The target is a DUF3892 domain-containing protein from Mycobacteriaceae.

Target sequence: MRYQIIARRMSPPASREYTHIAAVQYRSGAVATCTREEMVLLLELGNTAFVQGANHQSEVAVFEVNGVKYLRTHADGYWDDNLLSLPTF

Starting nanobody (VHH) binder: QVQLQESGGGLVQPGGSLRLSCAASGFTSSNYDDYWVRQAPEKGLEWVSTIKSDGITTYYKDSVKGRFTVSRDNAKNTLYLQMNSLKPEDAAQYYCARLDFDLLGLFYRGQGTQVTVSS

Backbone model:
Amino acid sequence: MRYQIIARRMSPPASREYTHIAAVQYRSGAVATCTREEMVLLLELGNTAFVQGANHQSEVAVFEVNGVKYLRTHADGYWDDNLLSLPTF
Amino acid sequence: QVQLQESGGGLVQPGGSLRLSCAASGFTSSNYDDYWVRQAPEKGLEWVSTIKSDGITTYYKDSVKGRFTVSRDNAKNTLYLQMNSLKPEDAAQYYCARLDFDLLGLFYRGQGTQVTVSS
Repeated sequence: MRYQIIARRMSPPASREYTHIAAVQYRSGAVATCTREEMVLLLELGNTAFVQGANHQSEVAVFEVNGVKYLRTHADGYWDDNLLSLPTF
Repeated sequence: QVQLQESGGGLVQPGGSLRLSCAASGFTSSNYDDYWVRQAPEKGLEWVSTIKSDGITTYYKDSVKGRFTVSRDNAKNTLYLQMNSLKPEDAAQYYCARLDFDLLGLFYRGQGTQVTVSS
């Protein structure tokens, strides 16, 4: 499946760090919510996810730091962290 | 109203066996893949096994191959995991999960059942 990520939940709520994304809203027609760990699993199972920008899409990838897996976006060969540009929920 | 509910967890000794069940309710599709996943304390979700929509094609994480068997009874809407030769590293909360292609690929996970392996 290919999912659009449309919102983010932060823990703590005011954080601006990609490492503090706790959950996302995703769309594949219908809209649902899952935890960061669940979206990591979905990507590892071979699904794809993206964030829609004004002129391009950023691909969601799993990024591992010290054994902990996080969600980041990239475009044009660079991390852009466009998950952090999404509305919170 | 869709639900996945795991059962069959417990405490076993190394080398022991358990059979996990996952009852599915409220799903109206026959076009889904089912998974067993597990989570040890303070760790992420780890994929264990897949059974494809045909109910026949299966895949396993390398560390469980030959010890675990996934199966599904579509008439009963029940997924199973037979776990043999259990090791301490298998101790985790075990979840069943479903990717339902007729529901546009939405992902569902149950509440889990605890498997504890103690020497």

All structures and binding outcomes described here are computed predictions, not experimental measurements.

## Trial 1: L103R

Binder L103 (numbered sequentially along the chain) lies in CDR3 and makes no consistent contact with the target. With L103R, the binder is predicted to be roughly on par with the starting design, which remains the current lead. Arginine finds no lasting partner either, although binder L106 gains a contact with target A30. Position 103 probably contributes little to the interface.

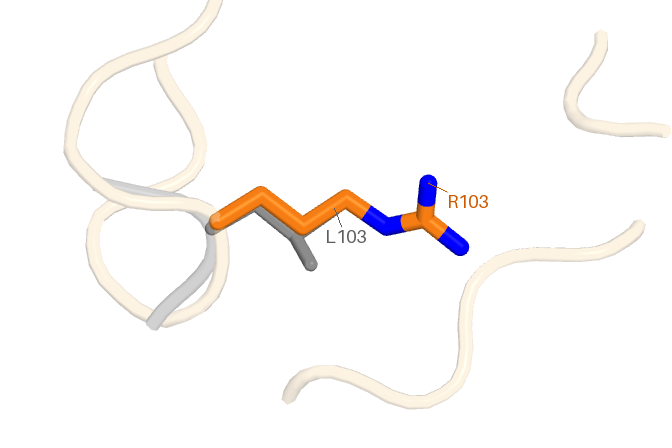
L103R is shown with the old side chain in gray and the new one in orange; target residues, blue in the close-ups, are too distant to be drawn here. Dashes in these pictures mark polar contacts in a single prediction; some don't hold up in repeat predictions, and the text doesn't count them.

## Trial 2: L99N

L99, in the binder's CDR3, only grazes target M1, Y3, L42 and N47. If L99N is introduced, binding is expected to weaken greatly. The variant has no reliably modelled position on the target. Despite its light contacts, leucine may shelter a largely nonpolar patch or support the shape of CDR3, and a polar amide would suit neither role.

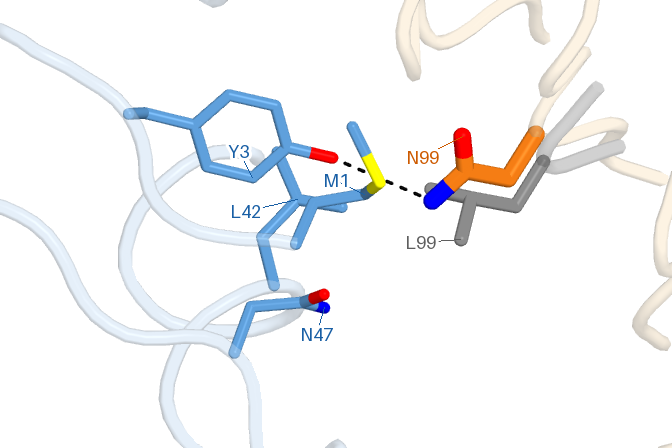
L99N is shown with target M1, Y3, L42 and N47.

## Trial 3: G105F

The backbone of binder G105, in CDR3, forms a hydrogen bond with target Y3. For the mutation G105F, the prediction is much weaker binding than that of the current lead. No well-defined complex emerges. Glycine's lack of a side chain probably lets the loop approach Y3 closely, whereas a phenyl ring would need considerable room.

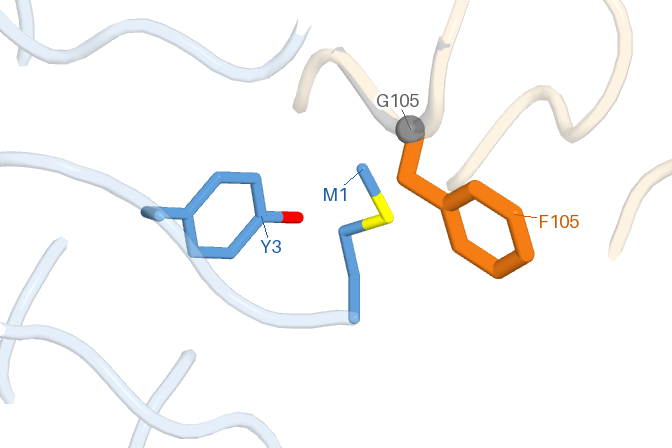
G105F is shown with target M1 and Y3.

## Trial 4: G105L

G105L places an aliphatic side chain on the same binder glycine, the backbone partner of target Y3. Set against the current lead, the variant is far inferior in predicted binding. It cannot be placed on the target with confidence, which suggests that the difficulty extends beyond aromatic rings. Leucine may also be too bulky, or the loop may need backbone angles that glycine adopts most easily.

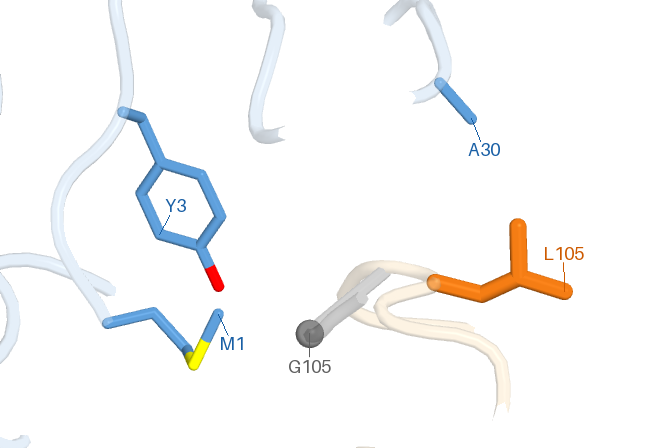
The G105L variant is laid onto the earlier design's pose, with target M1, Y3 and A30.

## Trial 5: F107M

Consider F107M, which replaces a CDR3 phenylalanine that rests against target E38, L41 and L42 and forms a backbone hydrogen bond with target Y26. Relative to the current lead, predicted affinity is lowered. Methionine still meets E38 and L42, but both the L41 contact and the bond to Y26 disappear. A flexible chain may hold this stretch of the loop against the target helix less firmly than a rigid ring.

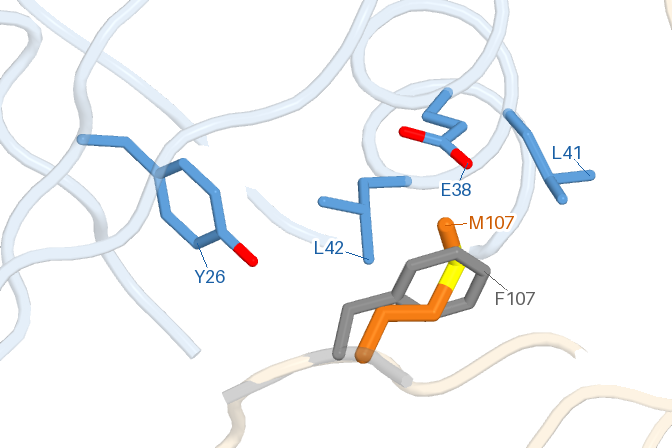
F107M is shown with target Y26, E38, L41 and L42.

## Trial 6: L106Y

Binder L106, in CDR3, lies against the target strand residues Y26 and A32. After L106Y, computed affinity for the target is reduced. Tyrosine contacts target A30 and A32 and no longer touches Y26. Its long, flat side chain with a polar tip may fit this surface less well than a compact aliphatic one.

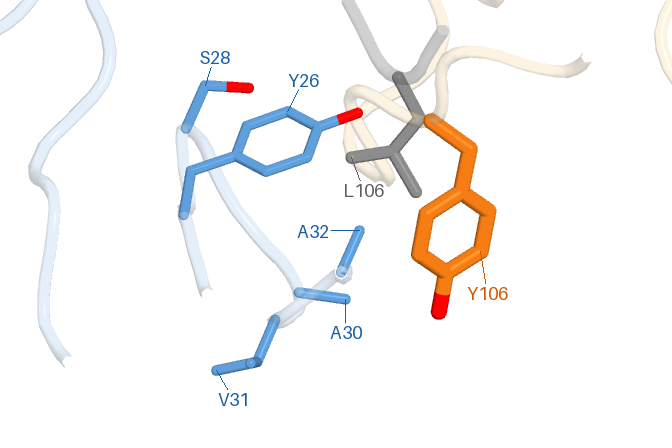
L106Y is shown with target Y26, S28, A30, V31 and A32.

## Trial 7: F107Y

F107Y adds a hydroxyl to the binder ring that contacts target E38, L41 and L42. The predicted result is a poorer binder than the current lead. Tyrosine preserves the backbone hydrogen bond to target Y26 and the contacts with E38 and L42, but loses L41. Burying a hydroxyl without a partner is costly, so the ring may shift to accommodate it.

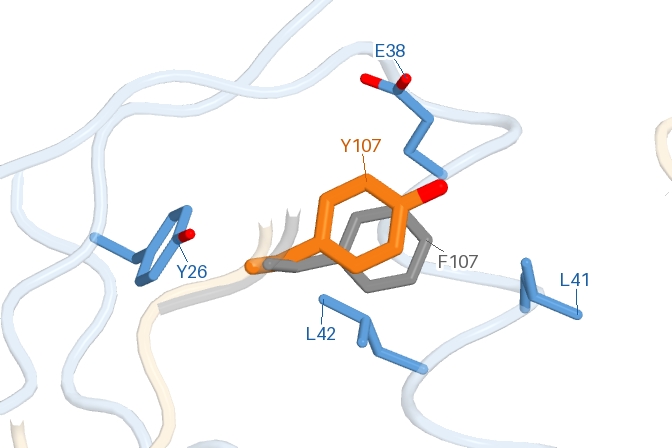
F107Y is shown with target Y26, E38, L41 and L42.

## Trial 8: G105Y

G105Y puts a phenolic ring at the CDR3 position whose backbone bonds to target Y3. With this mutation in the binder, binding is expected to weaken sharply. The modelled complex is too uncertain for contacts to be assigned. Tyrosine thus behaves like phenylalanine and leucine, consistent with a need for glycine's small size or backbone freedom.

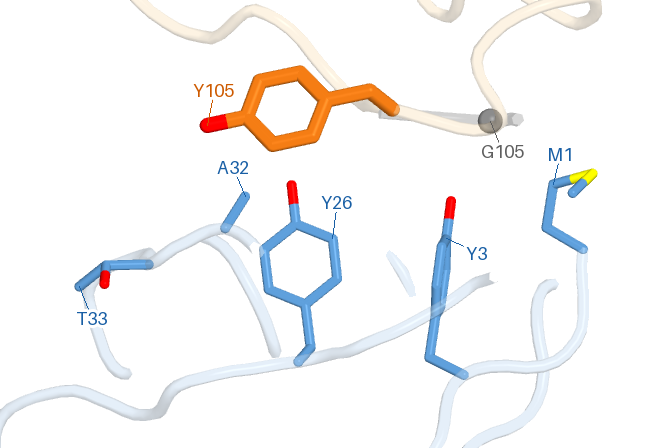
The G105Y variant is laid onto the earlier design's pose, with target M1, Y3, Y26, A32 and T33.

## Trial 9: L104G

Binder L104, in CDR3, touches G29 in a target loop and forms a backbone hydrogen bond with the neighboring S28. For L104G, which removes the side chain, the prediction is improved binding relative to the current lead. The mutation is carried forward, and this variant becomes the current lead.

G104 keeps the bond to target S28 and gives up the G29 contact, while binder L106 gains a contact with target A30. That contact also appears with L103R without a predicted benefit, so it is unlikely to be the whole explanation. Glycine may instead let CDR3 turn with less strain while keeping its backbone bonded to the target.

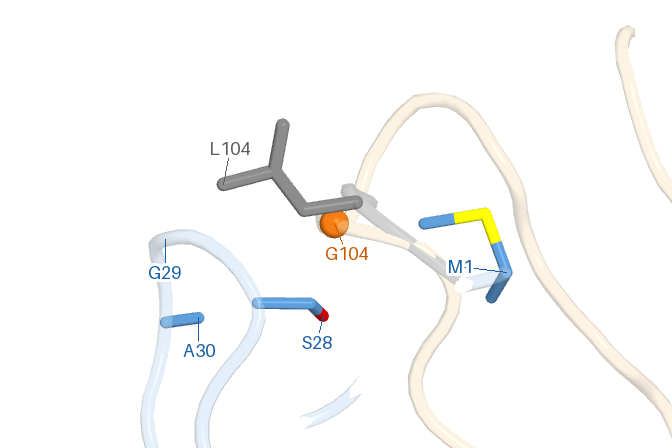
L104G is shown with target M1, S28, G29 and A30.

## Trial 10: L99Y

L99Y enlarges the CDR3 leucine that brushes target M1, Y3, L42 and N47. Compared with the current lead, now carrying G104, the variant has markedly inferior predicted binding. No dependable binding geometry is obtained. Taken with L99N, this suggests that the position is sensitive to shape as well as polarity, although the sparse contacts do not establish why.

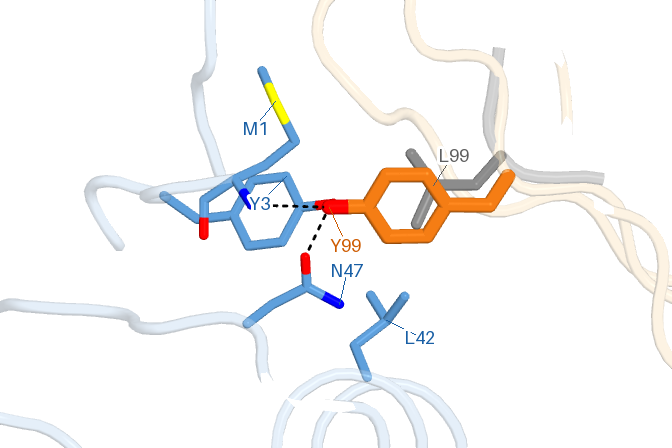
L99Y is shown with target M1, Y3, L42 and N47.

## Trial 11: F107V

Consider F107V, which substitutes a short, branched side chain for the binder ring lying across target E38, L41 and L42. Relative to the current lead, modelled affinity is greatly lowered. The binder's placement on the target becomes uncertain. Hydrophobicity alone appears insufficient here, as valine probably lacks the reach that lets phenylalanine, tyrosine and methionine meet the helix.

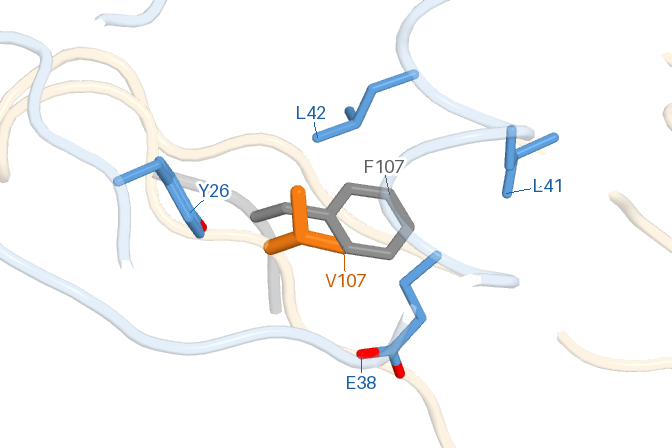
F107V is shown with target Y26, E38, L41 and L42.

## Trial 12: G105Y alongside G104

G105Y again replaces the binder glycine bonded to target Y3, this time with a glycine next to it at position 104. Predicted affinity after the mutation is severely reduced. Here the contacts can be read: Y105 keeps the backbone bond to Y3 and leans on target M1, while binder F101 loses its own contact with M1. The added ring may displace F101 or distort the loop, and the neighboring glycine does not appear to compensate.

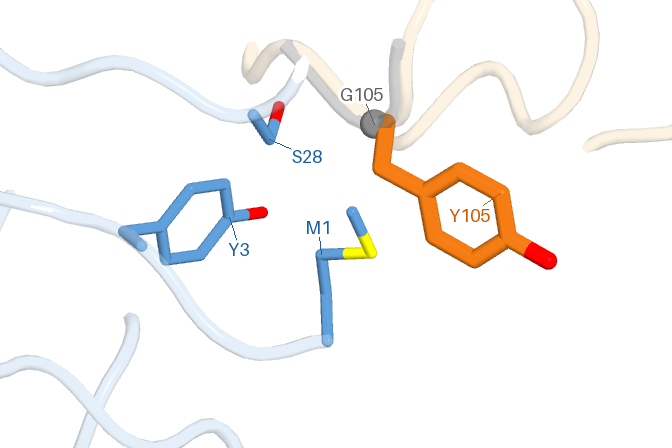
G105Y is shown with target M1, Y3 and S28.

## Trial 13: Y35E

Binder Y35, in CDR1, sits against L45 of the target helix. Y35E is predicted to give a far poorer binder than the current lead. No trustworthy arrangement of the complex is found. Glutamate probably removes the aromatic cover from target L45 and brings a charge to a nonpolar surface, where shedding water is unfavorable.

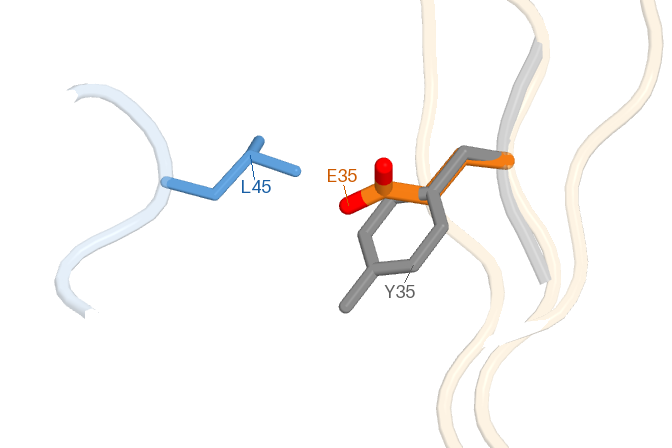
The Y35E variant is laid onto the earlier design's pose, with target L45.

## Trial 14: F107M alongside G104

In the current lead, binder F107 still contacts target E38, L41 and L42 and bonds through its backbone to target Y26. If F107M is introduced here, binding is expected to stay about the same, and the mutation is not carried forward. Methionine again touches E38 and L42 but not L41. Unlike in trial 5, the bond to Y26 survives. The freedom supplied by binder G104 may help preserve it, illustrating how a mutation's effect can depend on nearby residues.

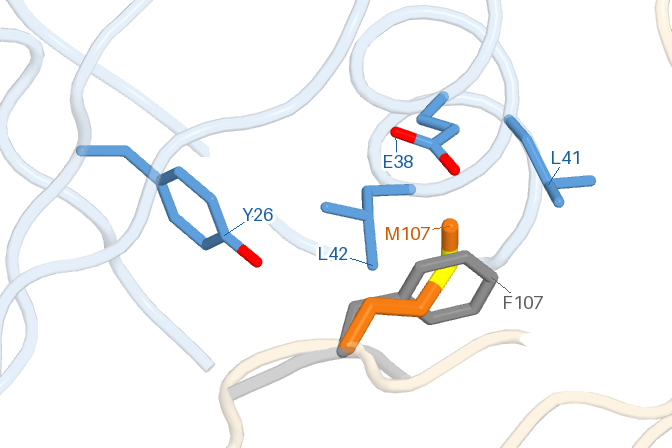
F107M is shown with target Y26, E38, L41 and L42.

## Trial 15: F101Y

Binder F101, in CDR3, rests on target M1. For F101Y, predicted binding is essentially unchanged, and the current lead keeps its phenylalanine. Tyrosine maintains the M1 contact. The shared ring probably supplies the interaction, and the hydroxyl seems easier to accommodate here than at binder position 107.

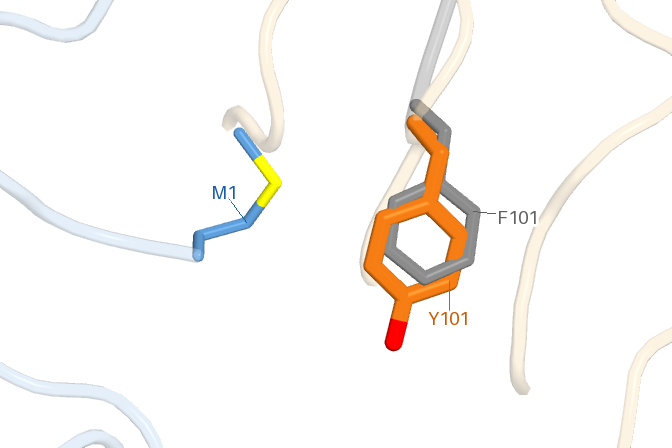
F101Y is shown with target M1.

## Trial 16: L99K

L99K puts a long, positively charged side chain where the binder's CDR3 leucine lightly touches target M1, Y3, L42 and N47. Set against the current lead, the variant is far inferior in computed binding. It adopts no convincing bound orientation. A charge is probably ill suited to these mostly nonpolar surroundings, and the asparagine, tyrosine and lysine variants together point to a need for a hydrophobic residue of about leucine's size.

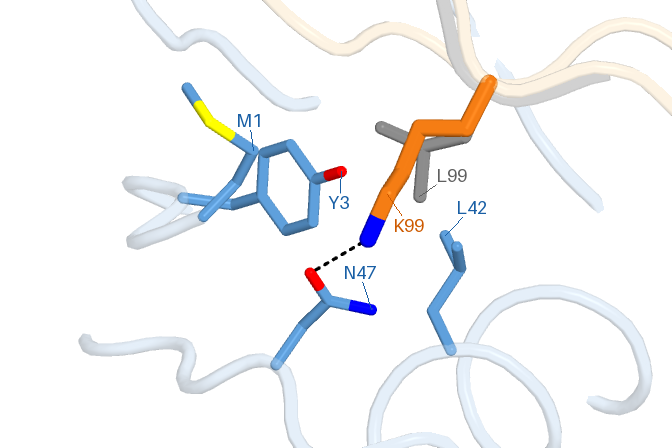
L99K is shown with target M1, Y3, L42 and N47.

## Trial 17: L106I

Consider L106I, which moves the branch point of the CDR3 side chain that now contacts target Y26, A30 and A32. Relative to the current lead, predicted affinity is raised, and the mutation is kept. Isoleucine retains only the A32 contact, so the contacts do not explain the gain. Branching close to the backbone may favor an extended conformation suited to the adjacent target strands. Because isoleucine also gives up Y26, that loss alone is unlikely to account for the L106Y result.

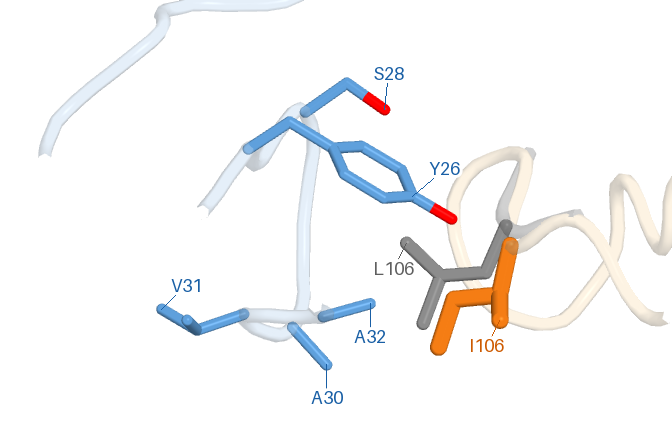
L106I is shown with target Y26, S28, A30, V31 and A32.

## Final design and target preferences

The highest-ranked design carries L104G and L106I: QVQLQESGGGLVQPGGSLRLSCAASGFTSSNYDDYWVRQAPEKGLEWVSTIKSDGITTYYKDSVKGRFTVSRDNAKNTLYLQMNSLKPEDAAQYYCARLDFDLGGIFYRGQGTQVTVSS

It is predicted to bind far better than the starting design, and its interface is modelled with confidence.

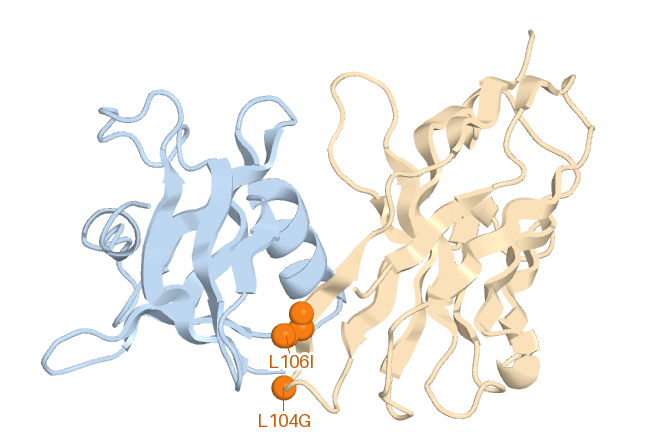
The final complex is shown with the target in pale blue, the binder in pale orange and the changes L104G and L106I as orange spheres.

The predictions favor a binder that covers the target helix with nonpolar side chains. Binder Y35 and framework W47 meet target L45, framework V37 meets target L41, and the binder's own L45 lies against target E37 and E38. These acidic residues also have polar partners: binder R109 forms a salt bridge with E38, and in the final design binder Q39 forms a hydrogen bond with E37. The framework positions are not varied in these trials, so their importance is inferred from the modelled structure alone.

In CDR3, the favored arrangement has backbone hydrogen bonds from binder G104, G105 and F107 to target S28, Y3 and Y26, respectively. The preferred binder residues are leucine at 99, glycine at 104 and 105, isoleucine at 106 and phenylalanine at 107, where methionine is comparable only alongside G104. Either phenylalanine or tyrosine at 101 can cover target M1, and position 103 accepts leucine or arginine. The predictions argue against bulky side chains at binder position 105, polar, charged or aromatic replacements at 99, tyrosine at 106 or 107, a side chain as short as valine at 107, and an acidic residue in place of Y35.